Scientist: The target is a bacterial GAF domain-containing protein: MKDKTKLLITLEELLKKDFSLDEKIKEALKLIFEAFEAKNCTFHRADSGDSFLHLVDQIGLPEKIAQIASKIPIGKGMAGICAERKEAVTMCNLQKDESGVARPAAKDTKVEGAVVVPLINKEGKVIATLGIGKSGEYDYSDDEIVSLKKCAQLLMEKLSQ

The starting minibinder is: SKEEEIKKRLEEFEDKLVKALRFKIYEPEKFEEALEELLKEVPKDKIPEFLELMLKFVKEGDEEYLERMIKIYEDAVKEYFNQ

Co-folded model of the target and the binder:
């Protein structure tokens, strides 16, 4: 289903329930995973020192790969760059950032489509990141990114309570 | 049991492998030391293949390369217990 209106309504209803925060995150990831037809999705939280993102939950990553992504320095990787820049990051945009006159040797690398969006509190601090990925090359549209950001905003409001 | 010991050694190796891969990806200045510790567990004649698989995993992210690195160690451990 490409229309994300049902996802957002269902997510709002889920987040109103008297469930633990961990259960809400788990169920929210299931809804997002299905609605975006994702290969994987991840939710990381920033630690109190703002040095690392810690994996809270995920769907679709092999166990060892999830372990590798379990603790990510701010500024490193898609999630770490997302948190550092305080903005959505796609794999396509990261490749374009390296597009100066001298191009890196990464042009022969197969890269699966991915996007990560930040959860930013009222003080302007990134408290978490939400990521999704697809099989094969995929360039997430502005509408898809907006929809994912809306999901992130709903989750951010519950993390603040 | 022999099976429990092999499983324990596999888990310990996998932890070292994950640690080395995390350093390679996120903190490359710490990678050399972690790699040296990891390679102590890898048969010397398999080290070139192991390193090639590691580079492919870092570049491509395919779980197959990770599984093949683990299998190199697993085969060595099983051979040790059959001597």
């Amino acid at each position: 289903m490409k229309d994300k209106t049902k996802l957002l309504i269902t997510l709002e209803e889920l987040l109103k329930k008297d469930f633990s925060l961990d259960e809400k995150i788990k169920e929210a990831l299931k809804l997002i995973f299905e609605a975006f037809e994702a290969k994987n999705c991840t939710f990381h939280r920033a630690d109190s020192g703002d040095s690392f993102l810690h994996l809270v939950d995920q769907i679709g990553l092999p166990e060892k790969i999830a372990q590798i992504a379990s603790k990510i320095p701010i500024g490193k990787g898609m999630a770490g760059i997302c948190a550092e820049r305080k903005e959505a990051v796609t794999m396509c945009n990261l490749q374009k950032d390296e597009s100066g006159v001298a191009r890196p040797a990464a042009k022969d690398t197969k890269v699966e489509g991915a996007v990560v969006v930040p959860l930013i509190n009222k003080e302007g601090k990134v408290i978490a990141t939400l990521g999704i990925g697809k099989s094969g090359e995929y360039d997430y549209s502005d509408d898809e990114i907006v929809s994912l950001k809306k999901c992130a905003q709903l989750l951010m409001e519950k993390l603040s309570q | 049991s022999k099976e429990e010991e092999i499983k324990k050694r596999l888990e310990e190796f996998e932890d070292k492998l994950v640690k080395a891969l995390r350093f390679k990806i996120y903190e490359p200045e710490k990678f050399e030391e972690a790699l040296e510790e990891l390679l102590k567990e890898v048969p010397k004649d398999k080290i070139p293949e192991f390193l090639e698989l590691m580079l492919k995993f870092v570049k491509e992210g395919d779980e197959e390369y990770l599984e093949r690195m683990i299998k190199i160690y697993e085969d060595a451990v099983k051979e040790y217990f059959n001597q």

Colleague: Every structure and outcome here comes from computational prediction, not from measurement.

Scientist: Does changing the binder's E to K at position 11 affect binding?

Colleague: It seems to: predicted binding improves, so this mutant becomes the running best. E11, in helix 1, has no steady target contact, while K11 just grazes target Q67. The pose shifts, and binder R22 loses its hydrogen bond to the backbone of target I68. These contacts don't readily explain the gain.

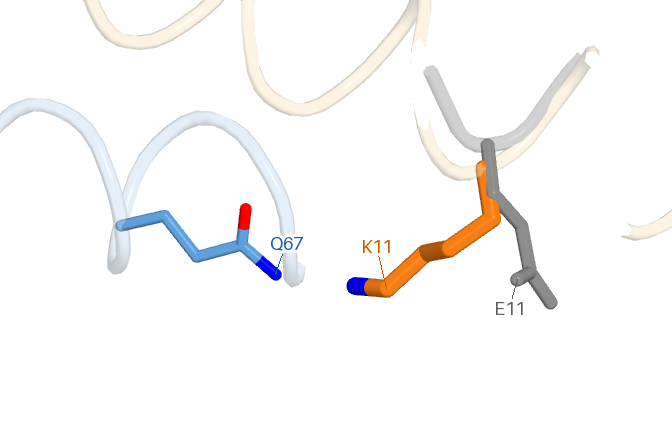
E to K at position 11 near target Q67, with the old side chain gray, the new one orange and target residues blue. In every panel, a dashed line is a polar contact in that particular model; only those that persist from model to model count as bonds in the text.

Scientist: With K11 kept, what would you expect from E to F at position 27?

Colleague: Binding is predicted to weaken. In this binder loop, phenylalanine keeps glutamate's contact with target F52 and adds target P73, while binder R22 regains its bond to target I68. Added contact evidently doesn't guarantee improvement, and E27 stays.

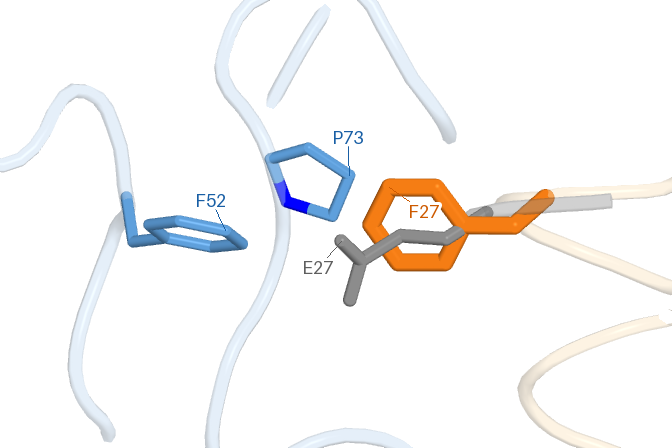
E to F at position 27, with target F52 and P73.

Scientist: Would F to I at position 57 destabilise the complex?

Colleague: Yes, severely, in the prediction. Binder F57, in helix 3, lies against target I65 and I68. With isoleucine, the binder cannot be placed reliably. The smaller, branched side chain probably cannot cover that hydrophobic patch as the ring does.

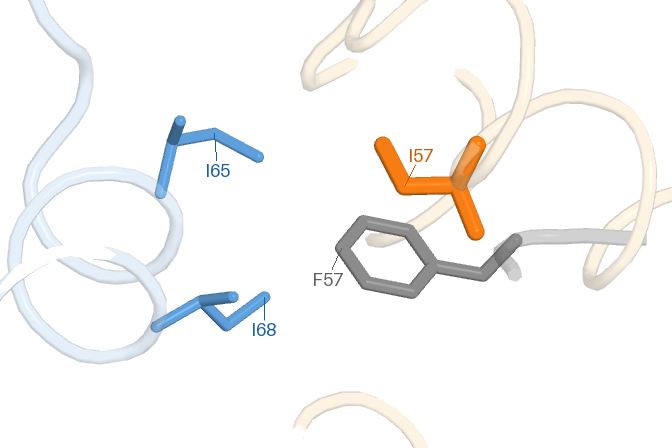
F to I at position 57, with target I65 and I68.

Scientist: Is a mutant with F to L at position 57 and L to E at position 66 stronger or weaker than the running best?

Colleague: Far weaker as modelled, with no dependable pose. Binder L66, in helix 4, normally rests against target K64. Glutamate might seem to suit a lysine, but leucine may favor its hydrocarbon stem. With the F57 ring gone too, either substitution could be responsible.

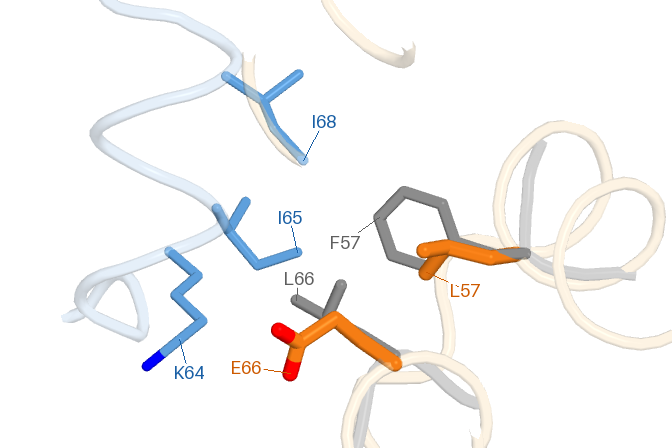
F to L at position 57 and L to E at position 66, overlaid on the earlier pose with target K64, I65 and I68.

Scientist: Any benefit from V to S at position 18 with L to M at position 21?

Colleague: None. The pair is a large predicted liability and leaves the pose uncertain. In helix 1, V18 meets target K64, Q67 and I68, and L21 also meets I68. Small, polar serine may cover that isoleucine poorly, though this mutant doesn't isolate its effect.

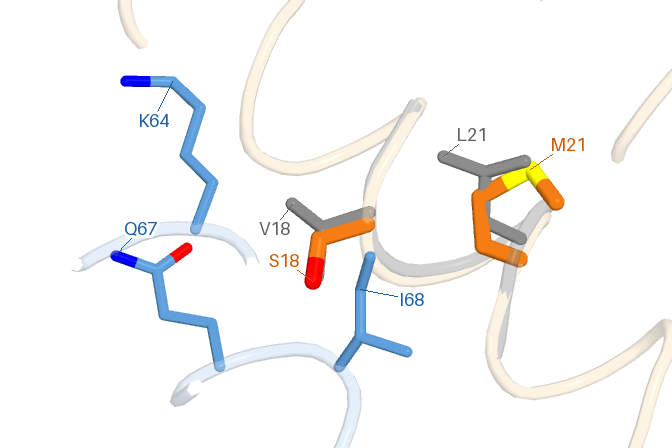
V to S at position 18 and L to M at position 21, overlaid on the earlier pose with target K64, Q67 and I68.

Scientist: Is binding worse or better with E to S at position 27?

Colleague: Much worse, by prediction, and no convincing complex forms. Serine may be too short to reach target F52 as glutamate does.

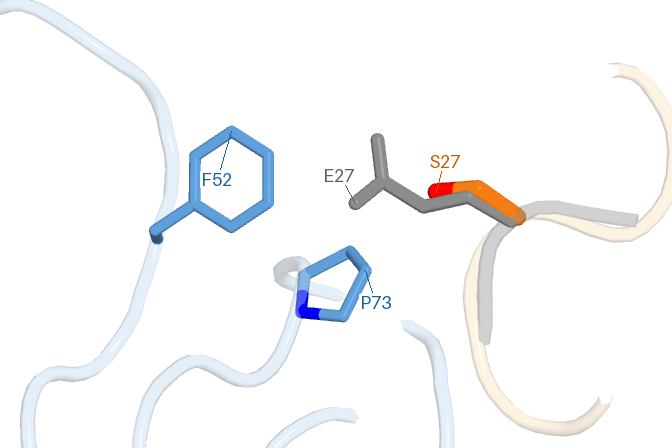
E to S at position 27, overlaid on the earlier pose with target F52 and P73.

Scientist: Tell me whether E to Q at position 27 affects binding.

Colleague: It seems to: computed binding weakens sharply, again without a trustworthy pose. Glutamine is about glutamate's size, so reaching target F52 cannot be the whole story. The charge may matter, although neutral phenylalanine does less harm, and the contacts don't settle why.

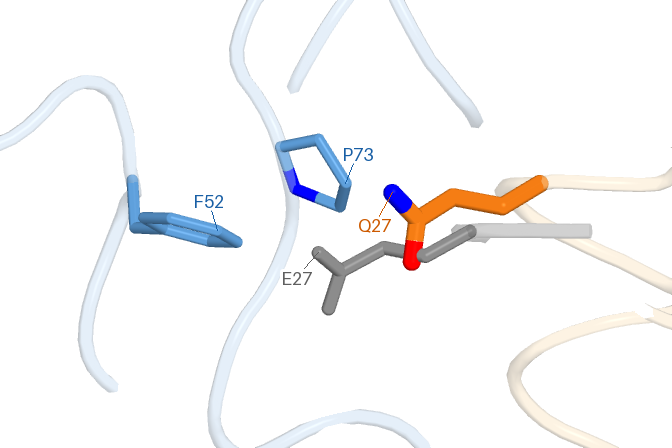
E to Q at position 27, with target F52 and P73.

Scientist: What should R to V at position 22 do to binding strength?

Colleague: I'd expect it to fall greatly. Binder R22 lies against target I68 and K71 and hydrogen-bonds to the K71 backbone. The mutant has no clear placement, plausibly because valine is short and its side chain cannot donate that bond.

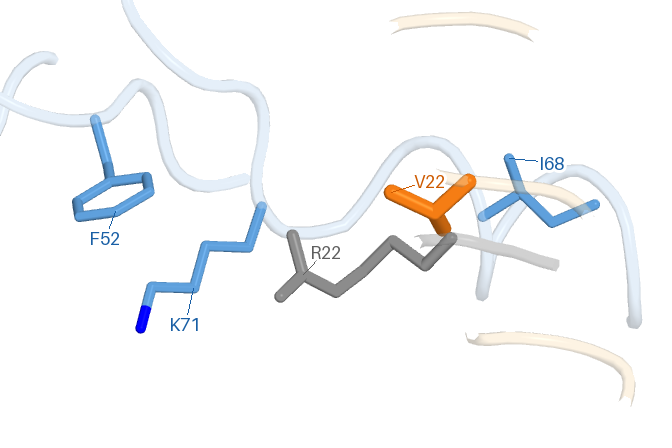
R to V at position 22, with target F52, I68 and K71.

Scientist: Would you expect E to G at position 63 to destabilise the complex?

Colleague: Yes, the modelled complex is less stable. Binder E63 leans on target P62, whereas glycine only brushes target I65. The pose shifts: binder R22 and Y26 gain hydrogen bonds to the target's I68 backbone, but binder V18 loses target K64 and I68. Glycine probably removes a support and may loosen helix 4.

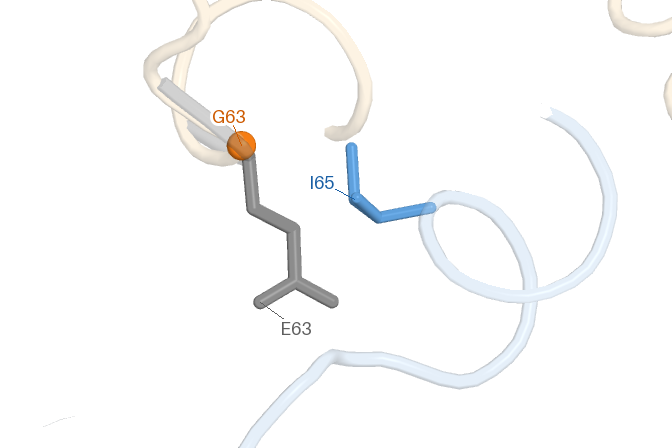
E to G at position 63 near target I65, with the old binder laid onto the new pose.

Scientist: Does L to M at position 21 with E to I at position 63 make a stronger or weaker binder?

Colleague: A stronger one, by prediction, and both substitutions join K11 in the running best. M21 keeps leucine's contact with target I68, while I63 retains target P62 and adds I65. A hydrophobic side chain plausibly suits that nonpolar patch better than glutamate, but neither substitution can be credited alone.

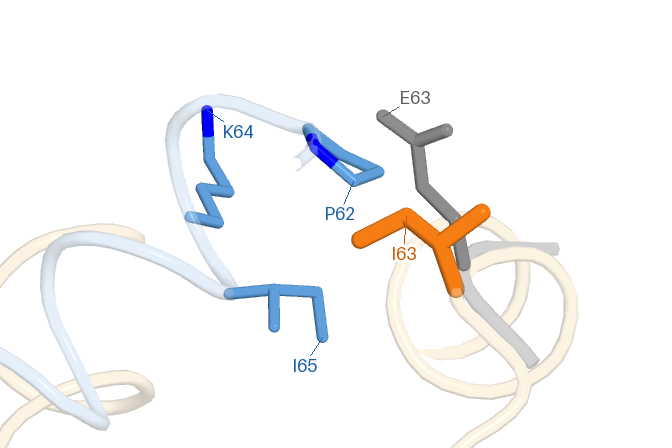
E to I at position 63, with target P62, K64 and I65.

Scientist: Any benefit from R to M at position 22 with Y to F at position 26?

Colleague: None. Predicted binding suffers badly, and the pose is unresolved. Methionine cannot replace R22's hydrogen bond to the target's K71 backbone. Binder Y26 sits against target I68, I72, P73 and K76, and phenylalanine keeps its ring but lacks the hydroxyl. Losing either polar group could matter.

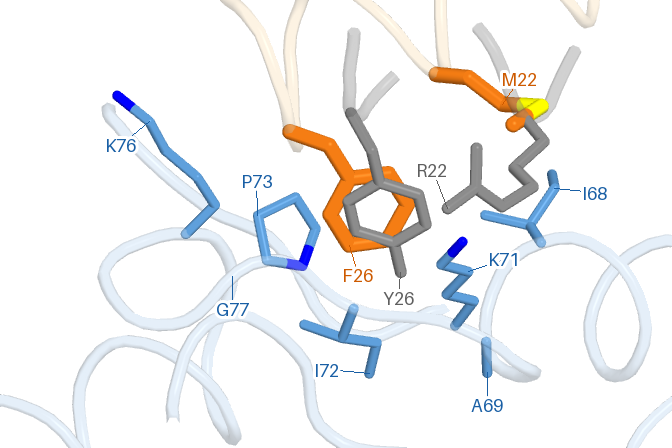
Y to F at position 26 and R to M at position 22, with target residues including I68, K71, I72, P73 and K76.

Scientist: Is binding worse or better with R to K at position 22 and I to L at position 63?

Colleague: Far worse as computed, with no reliable arrangement. Lysine keeps the charge but may miss arginine's bond to target K71. Leucine stays hydrophobic but branches differently, perhaps fitting target P62 and I65 less well. Their effects can't be separated.

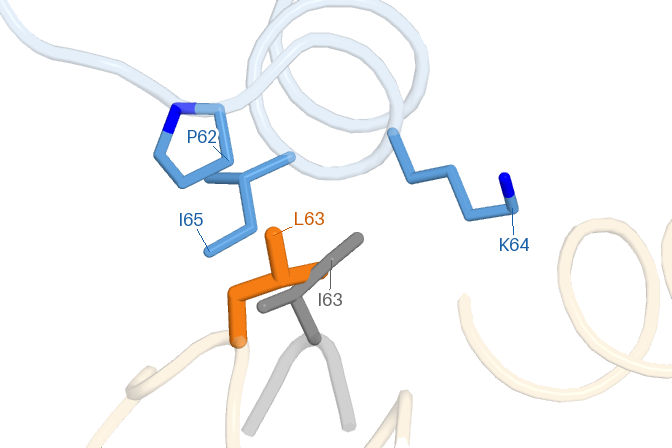
I to L at position 63, with target P62, K64 and I65.

Scientist: Does R to E at position 22 with I to V at position 63 affect binding?

Colleague: Apparently so: predicted binding drops steeply, and the binder's placement is doubtful. Glutamate's side chain cannot donate a hydrogen bond to the target's K71 backbone, and valine offers target P62 and I65 less surface. Both may contribute.

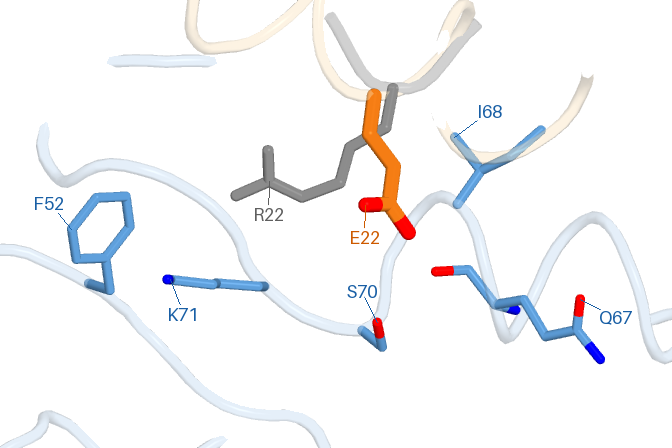
R to E at position 22, overlaid on the earlier pose with target residues including F52, I68 and K71.

Scientist: What would you expect from F to L at position 57 alone?

Colleague: Much weaker binding is predicted. Where phenylalanine covers target I65 and I68, leucine only skims I65. Binder V18 and Y26 also lose their packing against target I68, although binder R22 and Y26 gain hydrogen bonds to its backbone. Those bonds apparently cannot make up for the lost hydrophobic fit.

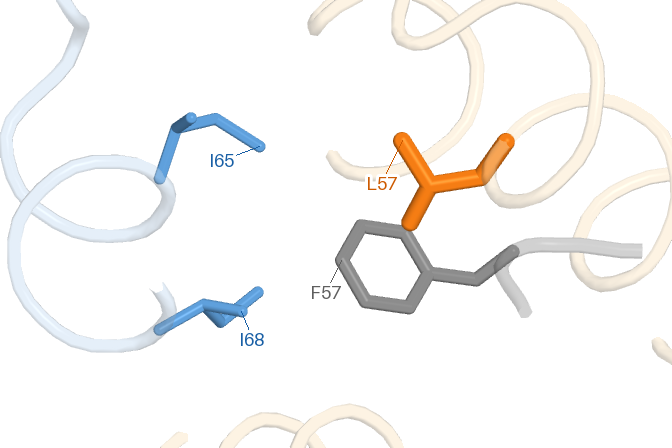
F to L at position 57, with target I65 and I68.

Scientist: Would Y to R at position 26 with E to H at position 60 destabilise the complex?

Colleague: Yes, greatly, in the model, and no credible pose emerges. Y26 spreads across target I68, I72, P73 and K76, while binder E60 only grazes target K110. Replacing the ring with a flexible, charged chain seems the likelier cause, but isn't isolated here.

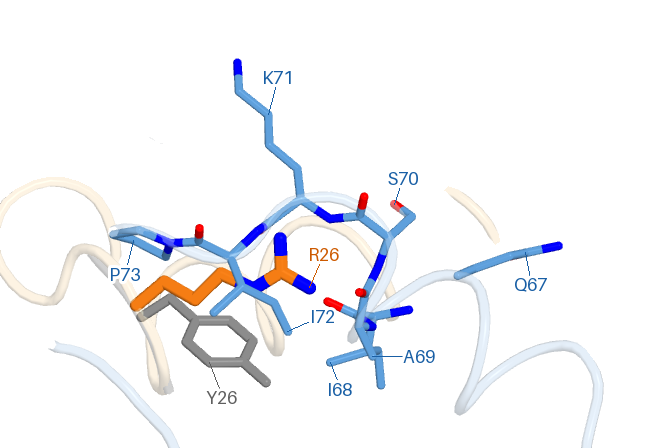
Y to R at position 26, overlaid on the earlier pose with target residues including I68, I72 and P73.

Scientist: Is the mutant with E to Q at position 60 and I to Q at position 70 stronger or weaker?

Colleague: Weaker, as predicted. Binder E60's faint contact with target K110 disappears, as does binder I70's packing against target K64, and neither glutamine finds a steady partner. Losing the nonpolar contact may matter more.

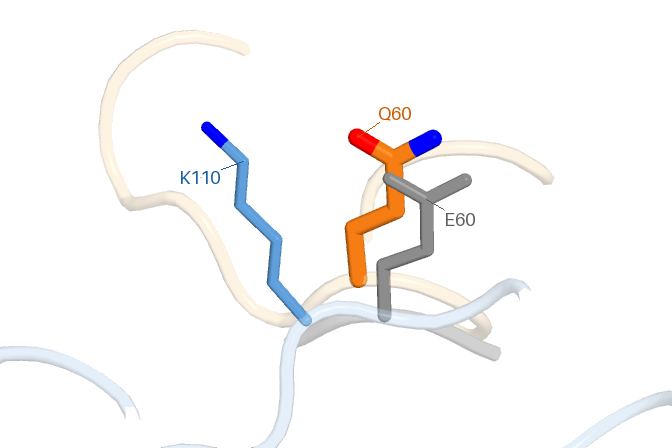
E to Q at position 60, with target K110.

Scientist: Any benefit from R to H at position 22?

Colleague: Yes, a predicted benefit, and H22 enters the running best. The hydrogen bond moves from the backbone of target K71 to that of I68, and binder E27 gains contact with target P73. The compact ring may fit better while still bonding to the backbone, suggesting arginine's length is dispensable.

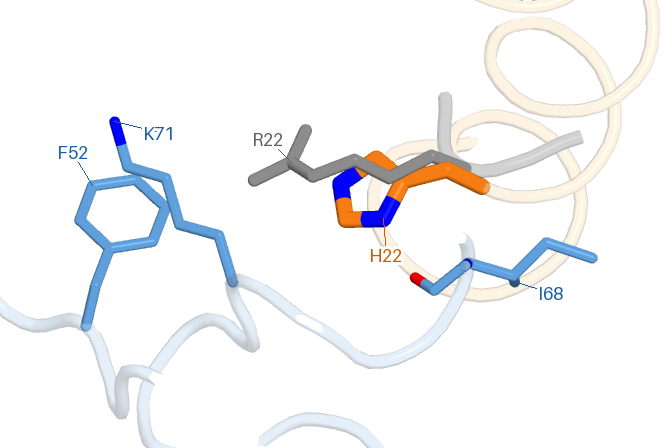
R to H at position 22, with target F52, I68 and K71.

Scientist: Is binding worse or better with I to R at position 63 and E to K at position 74?

Colleague: Far worse in the prediction, with no settled pose. Binder E74 has no steady target contact, whereas I63 meets target P62 and I65. A bulky, charged residue on that nonpolar patch is the likelier problem, though the charge reversal at 74 could contribute.

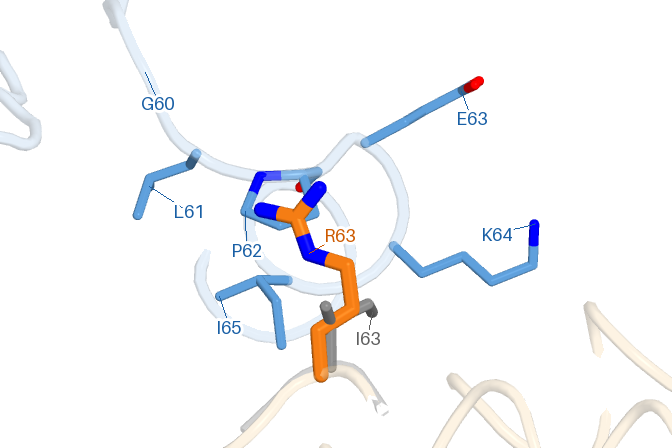
I to R at position 63, overlaid on the earlier pose with target residues including P62, K64 and I65.

Scientist: Which design is best overall?

Colleague: The one carrying K11, M21, H22 and I63, predicted to bind far better than the start, with a confidently modelled interface: SKEEEIKKRLKEFEDKLVKAMHFKIYEPEKFEEALEELLKEVPKDKIPEFLELMLKFVKEGDIEYLERMIKIYEDAVKEYFNQ

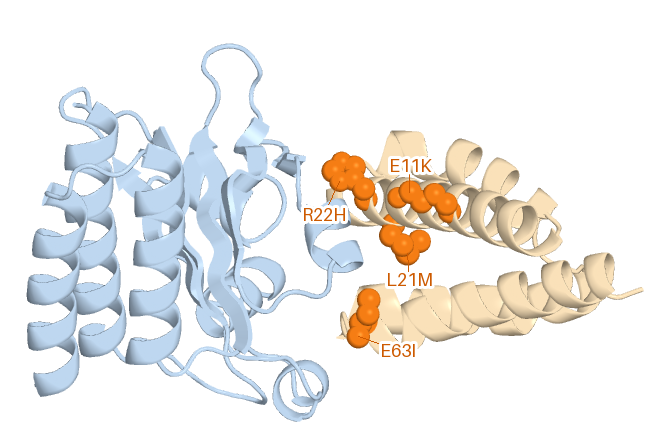
The final complex, with the target pale blue, the binder pale orange and side chains that differ from the start as orange spheres.

Scientist: So what does this target want from a binder?

Colleague: The predictions favor hydrophobic cover over target P62, I65 and I68, supplied by binder V18, M21, I63 and the aromatic F57. They favor a side chain at 22 that hydrogen-bonds to the target backbone, histidine ahead of arginine. Binder Y26 lays its ring along the target stretch from I68 to G77, and glutamate is the best residue tried at 27. Target K64 is flanked by the binder's nonpolar L66 and I70 and forms a salt bridge with binder E14. Lysine is favored at 11 for unclear reasons.

They argue against isoleucine or leucine at 57, valine at 22, glycine at 63 and replacing E27. Less certainly, since the substitutions come in pairs, they disfavor replacing Y26 or putting polar or charged side chains at 18, 63, 66 and 70.